How does an antibody grip a surface that is oily and highly charged at once? This site, on a protein-tyrosine-phosphatase-like N-terminal domain-containing protein from Amycolatopsis, sets leucines and phenylalanines among arginines and acids. A binder has to cover the first group without stranding the second.

Target: MSTHPSPRERLEIRSVIQRLTVKFATAHSAGHIQDVVDESYRTFDDARIRDFVPLLTERRARRELAKANS

Starting antibody Fv: VH: QVQLQESGPGLVKPSETLSLTCTVSGGSVSSGLNSWIRQPPGKGLEWIGYILSGGLTNYNPSLKSRVTISVDTAKNQFSLNLNSVTAADTAVYYCARSGIKYNPDTDTLELDPVWGQGTPVTVSS VL: DIVMTQSPLSLPVTPGEPASMSCRSSQSFVRSTGFDLLDWYLQKPGQSPQLLIYLADELASGVSDRFSGSGSGTNFTLKISRVEAEDVGVYYCMQFTGGPMTFGPGTKVDIK

This is the structural model for those sequences.
Amino acid sequence: MSTHPSPRERLEIRSVIQRLTVKFATAHSAGHIQDVVDESYRTFDDARIRDFVPLLTERRARRELAKANS
Amino acid sequence: QVQLQESGPGLVKPSETLSLTCTVSGGSVSSGLNSWIRQPPGKGLEWIGYILSGGLTNYNPSLKSRVTISVDTAKNQFSLNLNSVTAADTAVYYCARSGIKYNPDTDTLELDPVWGQGTPVTVSS
Amino acid sequence: DIVMTQSPLSLPVTPGEPASMSCRSSQSFVRSTGFDLLDWYLQKPGQSPQLLIYLADELASGVSDRFSGSGSGTNFTLKISRVEAEDVGVYYCMQFTGGPMTFGPGTKVDIK
Repeated sequence: MSTHPSPRERLEIRSVIQRLTVKFATAHSAGHIQDVVDESYRTFDDARIRDFVPLLTERRARRELAKANS
Repeated sequence: QVQLQESGPGLVKPSETLSLTCTVSGGSVSSGLNSWIRQPPGKGLEWIGYILSGGLTNYNPSLKSRVTISVDTAKNQFSLNLNSVTAADTAVYYCARSGIKYNPDTDTLELDPVWGQGTPVTVSS
Repeated sequence: DIVMTQSPLSLPVTPGEPASMSCRSSQSFVRSTGFDLLDWYLQKPGQSPQLLIYLADELASGVSDRFSGSGSGTNFTLKISRVEAEDVGVYYCMQFTGGPMTFGPGTKVDIK
């Protein structure tokens, strides 16, 4: 049953968290940033084509974190 | 930098199989979405199909019965076989790869498509 | 099957002036992703297509900010703020939502 993300996909998501933590550090806590990225990433759990999941995760999380009053 | 180069015969007889190979350099054929696209003379782009890193293929429904796309990881190549060709299959054939890449200038992931230069194929007696 | 259409099919332009073209899909593709997976490509004479815009409105790396994309759902627009001579070619929209890829028929941009 398990469709675990590839090692590359996992590393790319970790890198997204790290970059967004730096980018949004003055507006959000590191924990909140990680939660937003994790929630964004989970929206793609059922995606069959995973090659773009890190890109889409980053864009979704950045849109959420850029809102004025999260 | 990922680069793609099409190779194969430029002339194929009707009813035979068109076989083309795309060689990937500067990256792994096992990453990204590897596609074949064609363009008949004076006409627009037509998607033929793609193959993913896990081997999943998807083909244009109008061509599906005649098309096979495959990967050779040892040679870092992916290939197109189009069976039972006719004059309507005359086109420039492109291989293309869609992947993602980190851009340090924007500090983000970006779409990173690469196209080959195209190889003309004529189907003629 | 997804049908992509583009308008106009032929677009004469004057250097220095703005230009605009549209792309429409027969059905919306904002599904579980929350994004319009729509790309714009330019094919200059004698060349392979090159990416201009992805995700409907994201400018590709190395592409002039004279280009911009907009739209959502089924209706998308590409704009050039100031046309230059090197913008001549055919502009294709292309959608990809995890099934078939579909190109539009193209908008041919020529200098008047």

All structures and binding effects here are computed, not measured. H: and L: mark the antibody's heavy and light chains, unprefixed residues belong to the target, and numbering is sequential along each chain. Each mutant is compared with the parent sequence, the best design so far.

Should H:G32P+L:S32N+L:Y54W be adopted, the target is predicted to be held about equally tightly. Proline in CDR-H1 trades a backbone hydrogen bond to D51 for packing on D51 and F52. The framework tryptophan likewise trades a hydrogen bond to R59 for packing on L55 and R59, while L:N32 only grazes T43. Gains and losses may cancel, and the parent stays.

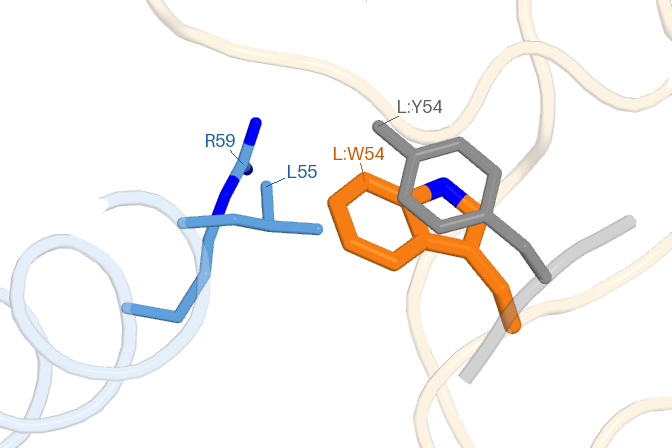
L:Y54W beside L55 and R59, with the old side chain gray, the new one orange and target residues blue. Each close-up shows one of several predicted models, with close polar atoms joined by dashes; the description keeps to bonds found in a majority of the models.

Introducing H:E110W+L:F35E is expected to lower binding sharply. In the parent, H:E110 merely brushes L55 and R59, while L:F35 in CDR-L1 lies against L56, R59, R60 and R63. The mutant has no reliable pose. Burying a charge against L56 could be costly, but the bulky tryptophan could also be responsible.

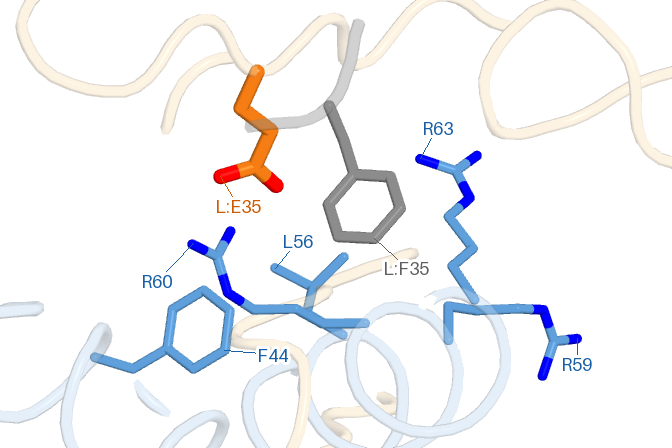
L:F35E, overlaid on the parent's pose, near F44, L56, R59, R60 and R63.

The predicted outcome of L:F35V+L:G98T is a large improvement. Valine leaves the arginines and settles on F52 and L56, while L:T98 in CDR-L3 hardly reaches I49, like the glycine before it. In CDR-L2, L:L55 gains contact with L56 and L:E58 forms a salt bridge with R63. The smaller side chain plausibly lets that loop approach, though neither substitution is tested alone. This becomes the parent.

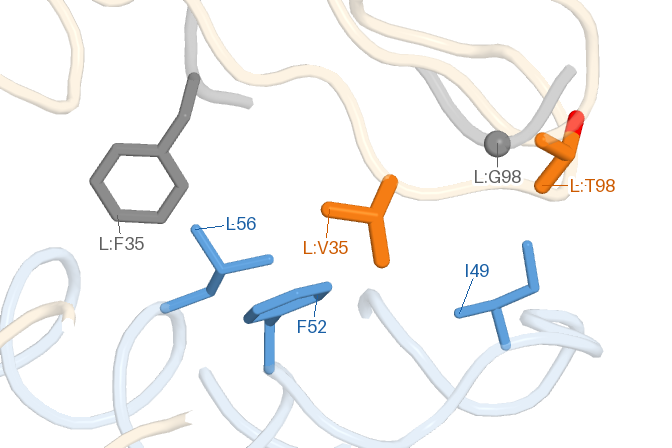
L:F35V+L:G98T with I49, F52 and L56, the old binder overlaid on the new pose.

Relative to this parent, H:S31R+H:T108R+L:T33N+L:D36L strengthens the modelled association. H:R31 packs on R8 despite their like charges, and H:R108 in CDR-H3 lies against R62 where threonine met E58. L:N33 and L:L36 make faint new contacts with T43 and L56. These contacts do not readily explain the gain, but all four substitutions carry forward.

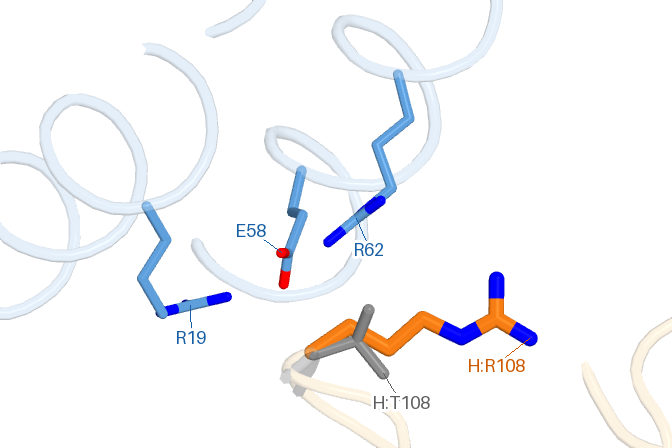
H:T108R among R19, E58 and R62.

With H:I100M+L:G34Y+L:V35T+L:L55M, the binder may well bind less avidly, by prediction. H:M100 keeps P54 and L55 but loses F52, and the more polar L:T35 leaves L56 for I49. L:Y34 reaches D46 and A47, and L:M55 preserves the leucine's contacts. Poorer coverage of the hydrophobic center is a likely cost, and the parent is kept.

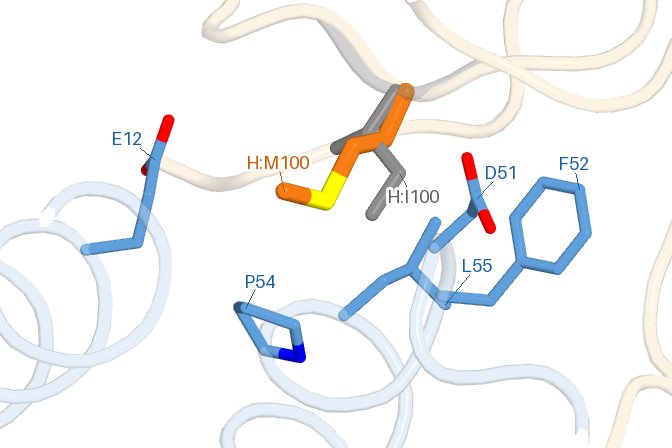
H:I100M near E12, D51, F52, P54 and L55.

Should H:L109Y+L:L37W+L:E58D be adopted, the target is expected to be held more tightly. Tyrosine in CDR-H3 keeps the leucine's packing on P54 and L55 and its backbone hydrogen bond to E58, while extending to E12 and V16. L:W37 adds L56 to its contact with F52, and L:D58 retains the salt bridges to R59 and R63. The larger rings seem to cover more surface at little cost. This is the new parent.

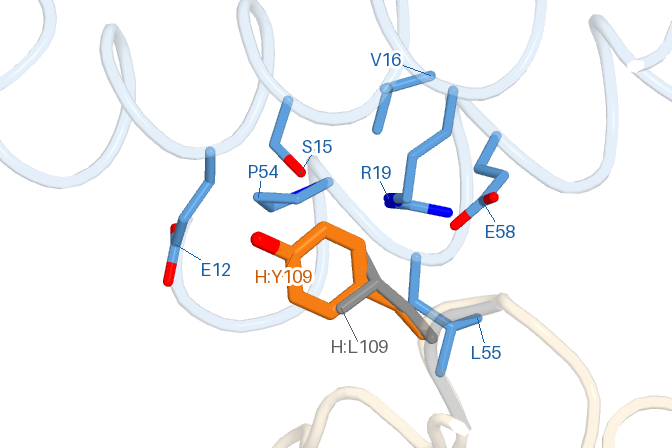
H:L109Y with E12, S15, V16, R19, P54, L55 and E58.

Introducing H:R31V+H:I100L+H:Y109W+L:L55F lowers predicted binding greatly. H:V31 loses R8, H:L100 loses P54, and H:W109 loses both V16 and P54. L:F55 keeps its predecessor's contacts and adds L55, but L:W37 slips off L56. All the new side chains are hydrophobic, suggesting that shape matters as well as oiliness.

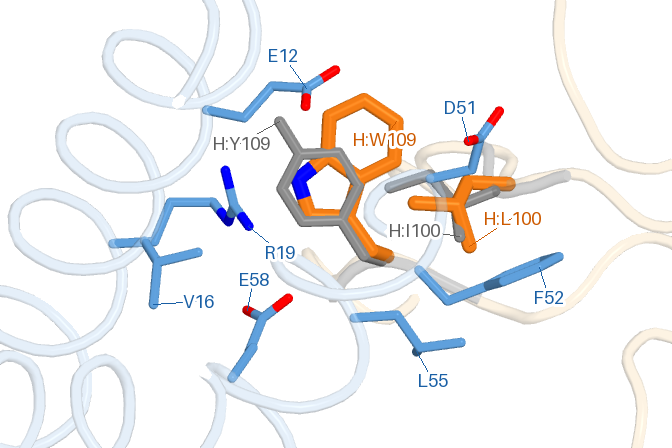
H:Y109W+H:I100L near E12, V16, R19, D51, F52, L55 and E58.

The computed outcome of H:Y102Q+H:L111Q is a large loss. H:Q102 still packs on R19 and even adds a hydrogen bond, but H:Q111 only skims F52, where leucine sat firmly, and the pose shifts. A polar amide is probably a poor partner for that ring, although the two CDR-H3 changes cannot be separated.

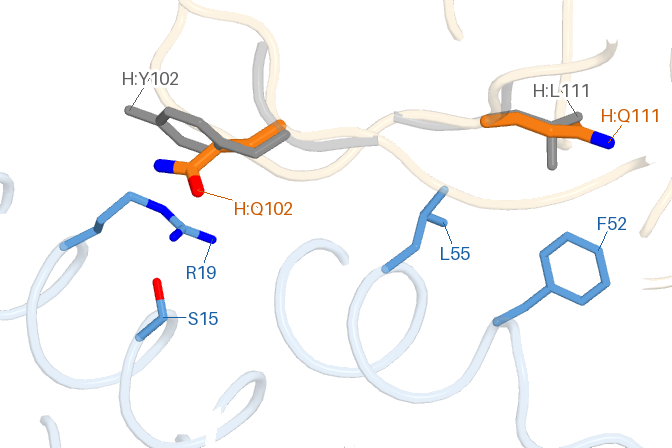
H:L111Q+H:Y102Q with S15, R19, F52 and L55.

Relative to the parent, H:R31G+H:L52W+H:Y109L+L:L55K greatly weakens the predicted association. No dependable pose emerges, so only the old contacts offer clues. The changes disturb packing on R8, I49, the patch around V16, and L56. The lysine also brings positive charge to a position beside R59.

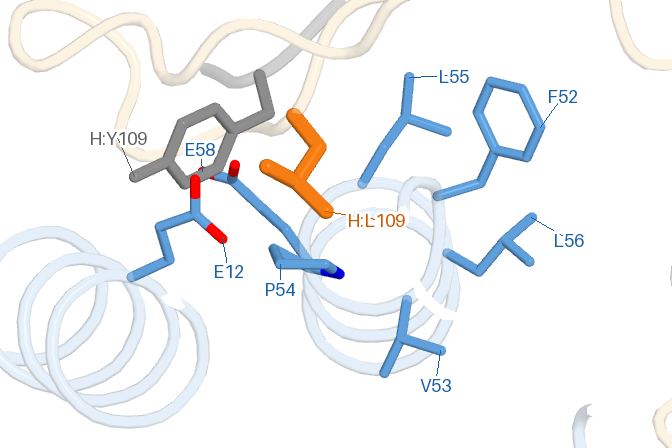
H:Y109L, overlaid on the parent's pose, near E12, F52, P54, L55 and E58.

With H:S53G+H:S98K+H:D107G+L:T97F, the binder is expected to bind less avidly. H:G107 keeps a backbone hydrogen bond to R19 but cannot form the aspartate's salt bridge. H:K98 still touches F52, now placing a charge near it. H:G53 gives up a faint contact with D51, and L:F97 finds no steady partner. The missing salt bridge is one plausible cause.

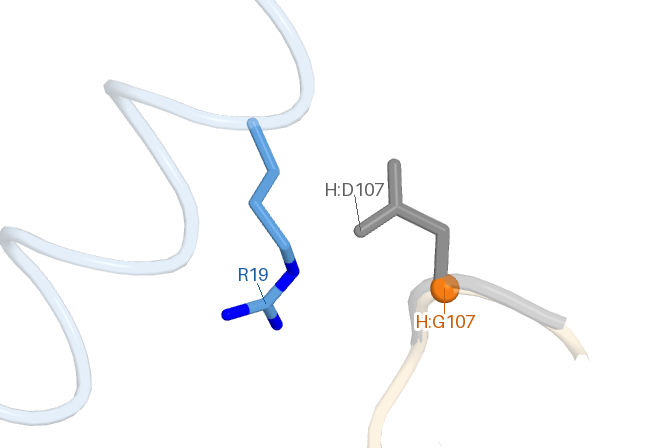
H:D107G beside R19.

Should H:R31S+H:R108D+H:Y109L+L:W37L be adopted, the modelled hold on the target becomes much weaker. Three substitutions restore starting residues, giving up their contacts with R8, E12, V16 and L56. H:D108 forms salt bridges with K23 and R62 but sits close to the like-charged E58, and backbone hydrogen bonds to D51 and R19 disappear. The new ion pairs apparently cannot compensate.

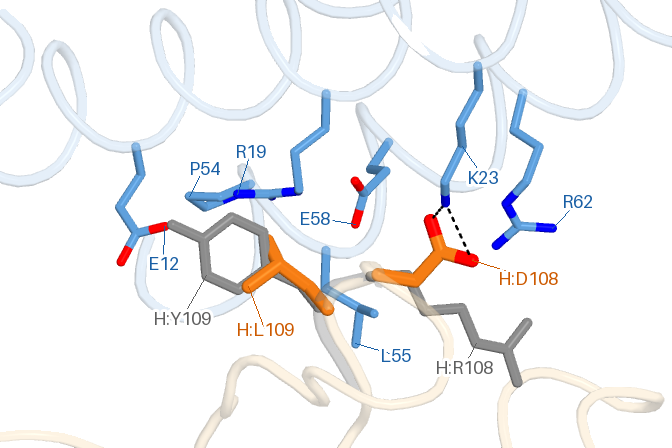
H:Y109L+H:R108D with E12, R19, K23, P54, L55, E58 and R62.

Introducing H:R31W+H:G32Y+L:D58Q is predicted to lower binding steeply. The pose shifts, and none of the new residues makes steady contact. Gone are the packing on R8, the glycine's hydrogen bond to D51, and the aspartate's salt bridges to R59 and R63. Two large rings may crowd CDR-H1, and neutral glutamine cannot replace the acid's charge.

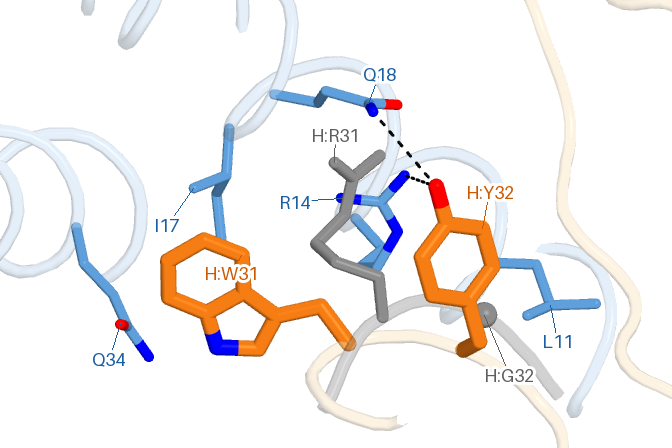
H:R31W+H:G32Y with L11, R14, I17, Q18 and Q34, the old binder overlaid on the new pose.

The modelled outcome of H:G32R+H:D107W+L:L55D is a large loss. The parent uses these positions to hydrogen-bond with D51, pair with R19, and pack on L56 and R59. The mutant has no trustworthy pose. An acid near R59 sounds attractive, but this one would also face oily L56, which may contribute to the loss.

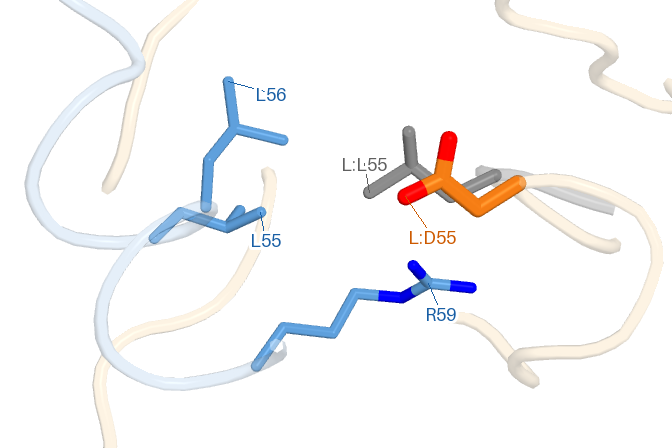
L:L55D, overlaid on the parent's pose, beside L55, L56 and R59.

Relative to the parent, H:R31E+H:I100F+H:Y109A+L:L55M weakens the computed association considerably. H:E31 turns a like-charge encounter with R8 into a salt bridge, and L:M55 keeps the leucine's contacts. However, H:F100 trades F52 for E12, and H:A109 is too short to retain the tyrosine's packing. The CDR-H3 losses probably outweigh the better charge match.

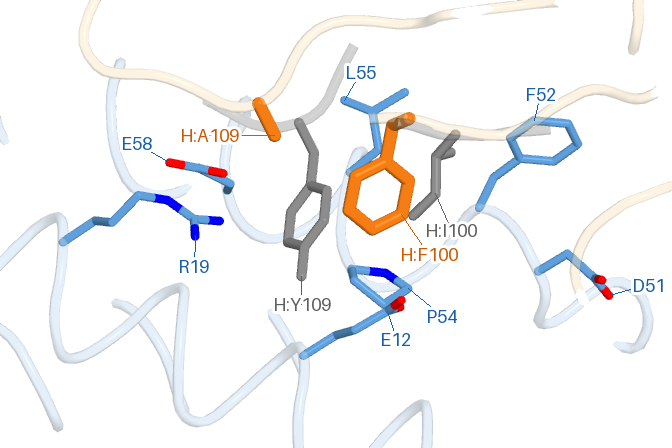
H:Y109A+H:I100F near E12, R19, D51, F52, P54, L55 and E58.

With H:L52V+H:D107L+L:Y54N, the binder may well bind far less avidly, according to the prediction. It adopts a different pose, with H:V52 in CDR-H2 meeting R8 and D51 instead of I49. H:L107 loses R19 entirely, and L:N54 exchanges packing on L55 for a hydrogen bond to R59. Losing several anchors together may be what moves the antibody.

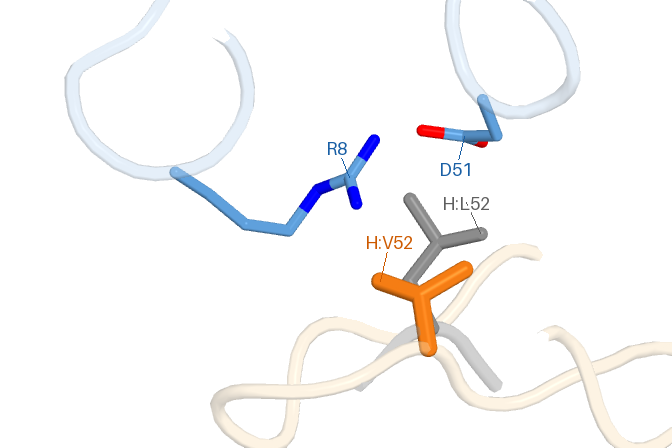
H:L52V with R8 and D51, the old binder overlaid on the new pose.

The best design therefore combines L:F35V+L:G98T, H:S31R+H:T108R+L:T33N+L:D36L and H:L109Y+L:L37W+L:E58D. It is predicted to bind far better than the starting antibody, with a confidently modelled interface.

Best design: VH: QVQLQESGPGLVKPSETLSLTCTVSGGSVSRGLNSWIRQPPGKGLEWIGYILSGGLTNYNPSLKSRVTISVDTAKNQFSLNLNSVTAADTAVYYCARSGIKYNPDTDRYELDPVWGQGTPVTVSS VL: DIVMTQSPLSLPVTPGEPASMSCRSSQSFVRSNGVLWLDWYLQKPGQSPQLLIYLADDLASGVSDRFSGSGSGTNFTLKISRVEAEDVGVYYCMQFTTGPMTFGPGTKVDIK

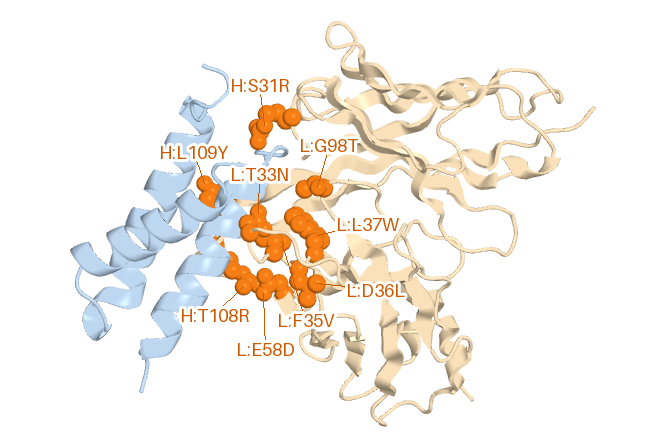
The final complex, with the target pale blue, the binder pale orange and side chains that differ from the start as orange spheres.

What does this target want? The predictions favor close-fitting hydrophobic cover for I49, F52, P54, L55 and L56. On the heavy chain, that means H:I100, the leucines H:L33, H:L52 and H:L111, and H:Y109 reaching toward E12 and V16. On the light chain, it means a compact L:V35 alongside L:W37, L:L55 and L:F96. Around that center, they favor acids facing arginines, with H:D107 at R19 and L:D57 and L:D58 at R59 and R63, plus backbone hydrogen bonds to D51, E58, R59 and R60.

They disfavor polar or charged replacements in the center, bulky side chains at H:G32, removal of those acids, and new salt bridges bought at the expense of packing. Because every mutant changes several residues, these preferences are better supported in combination than one at a time.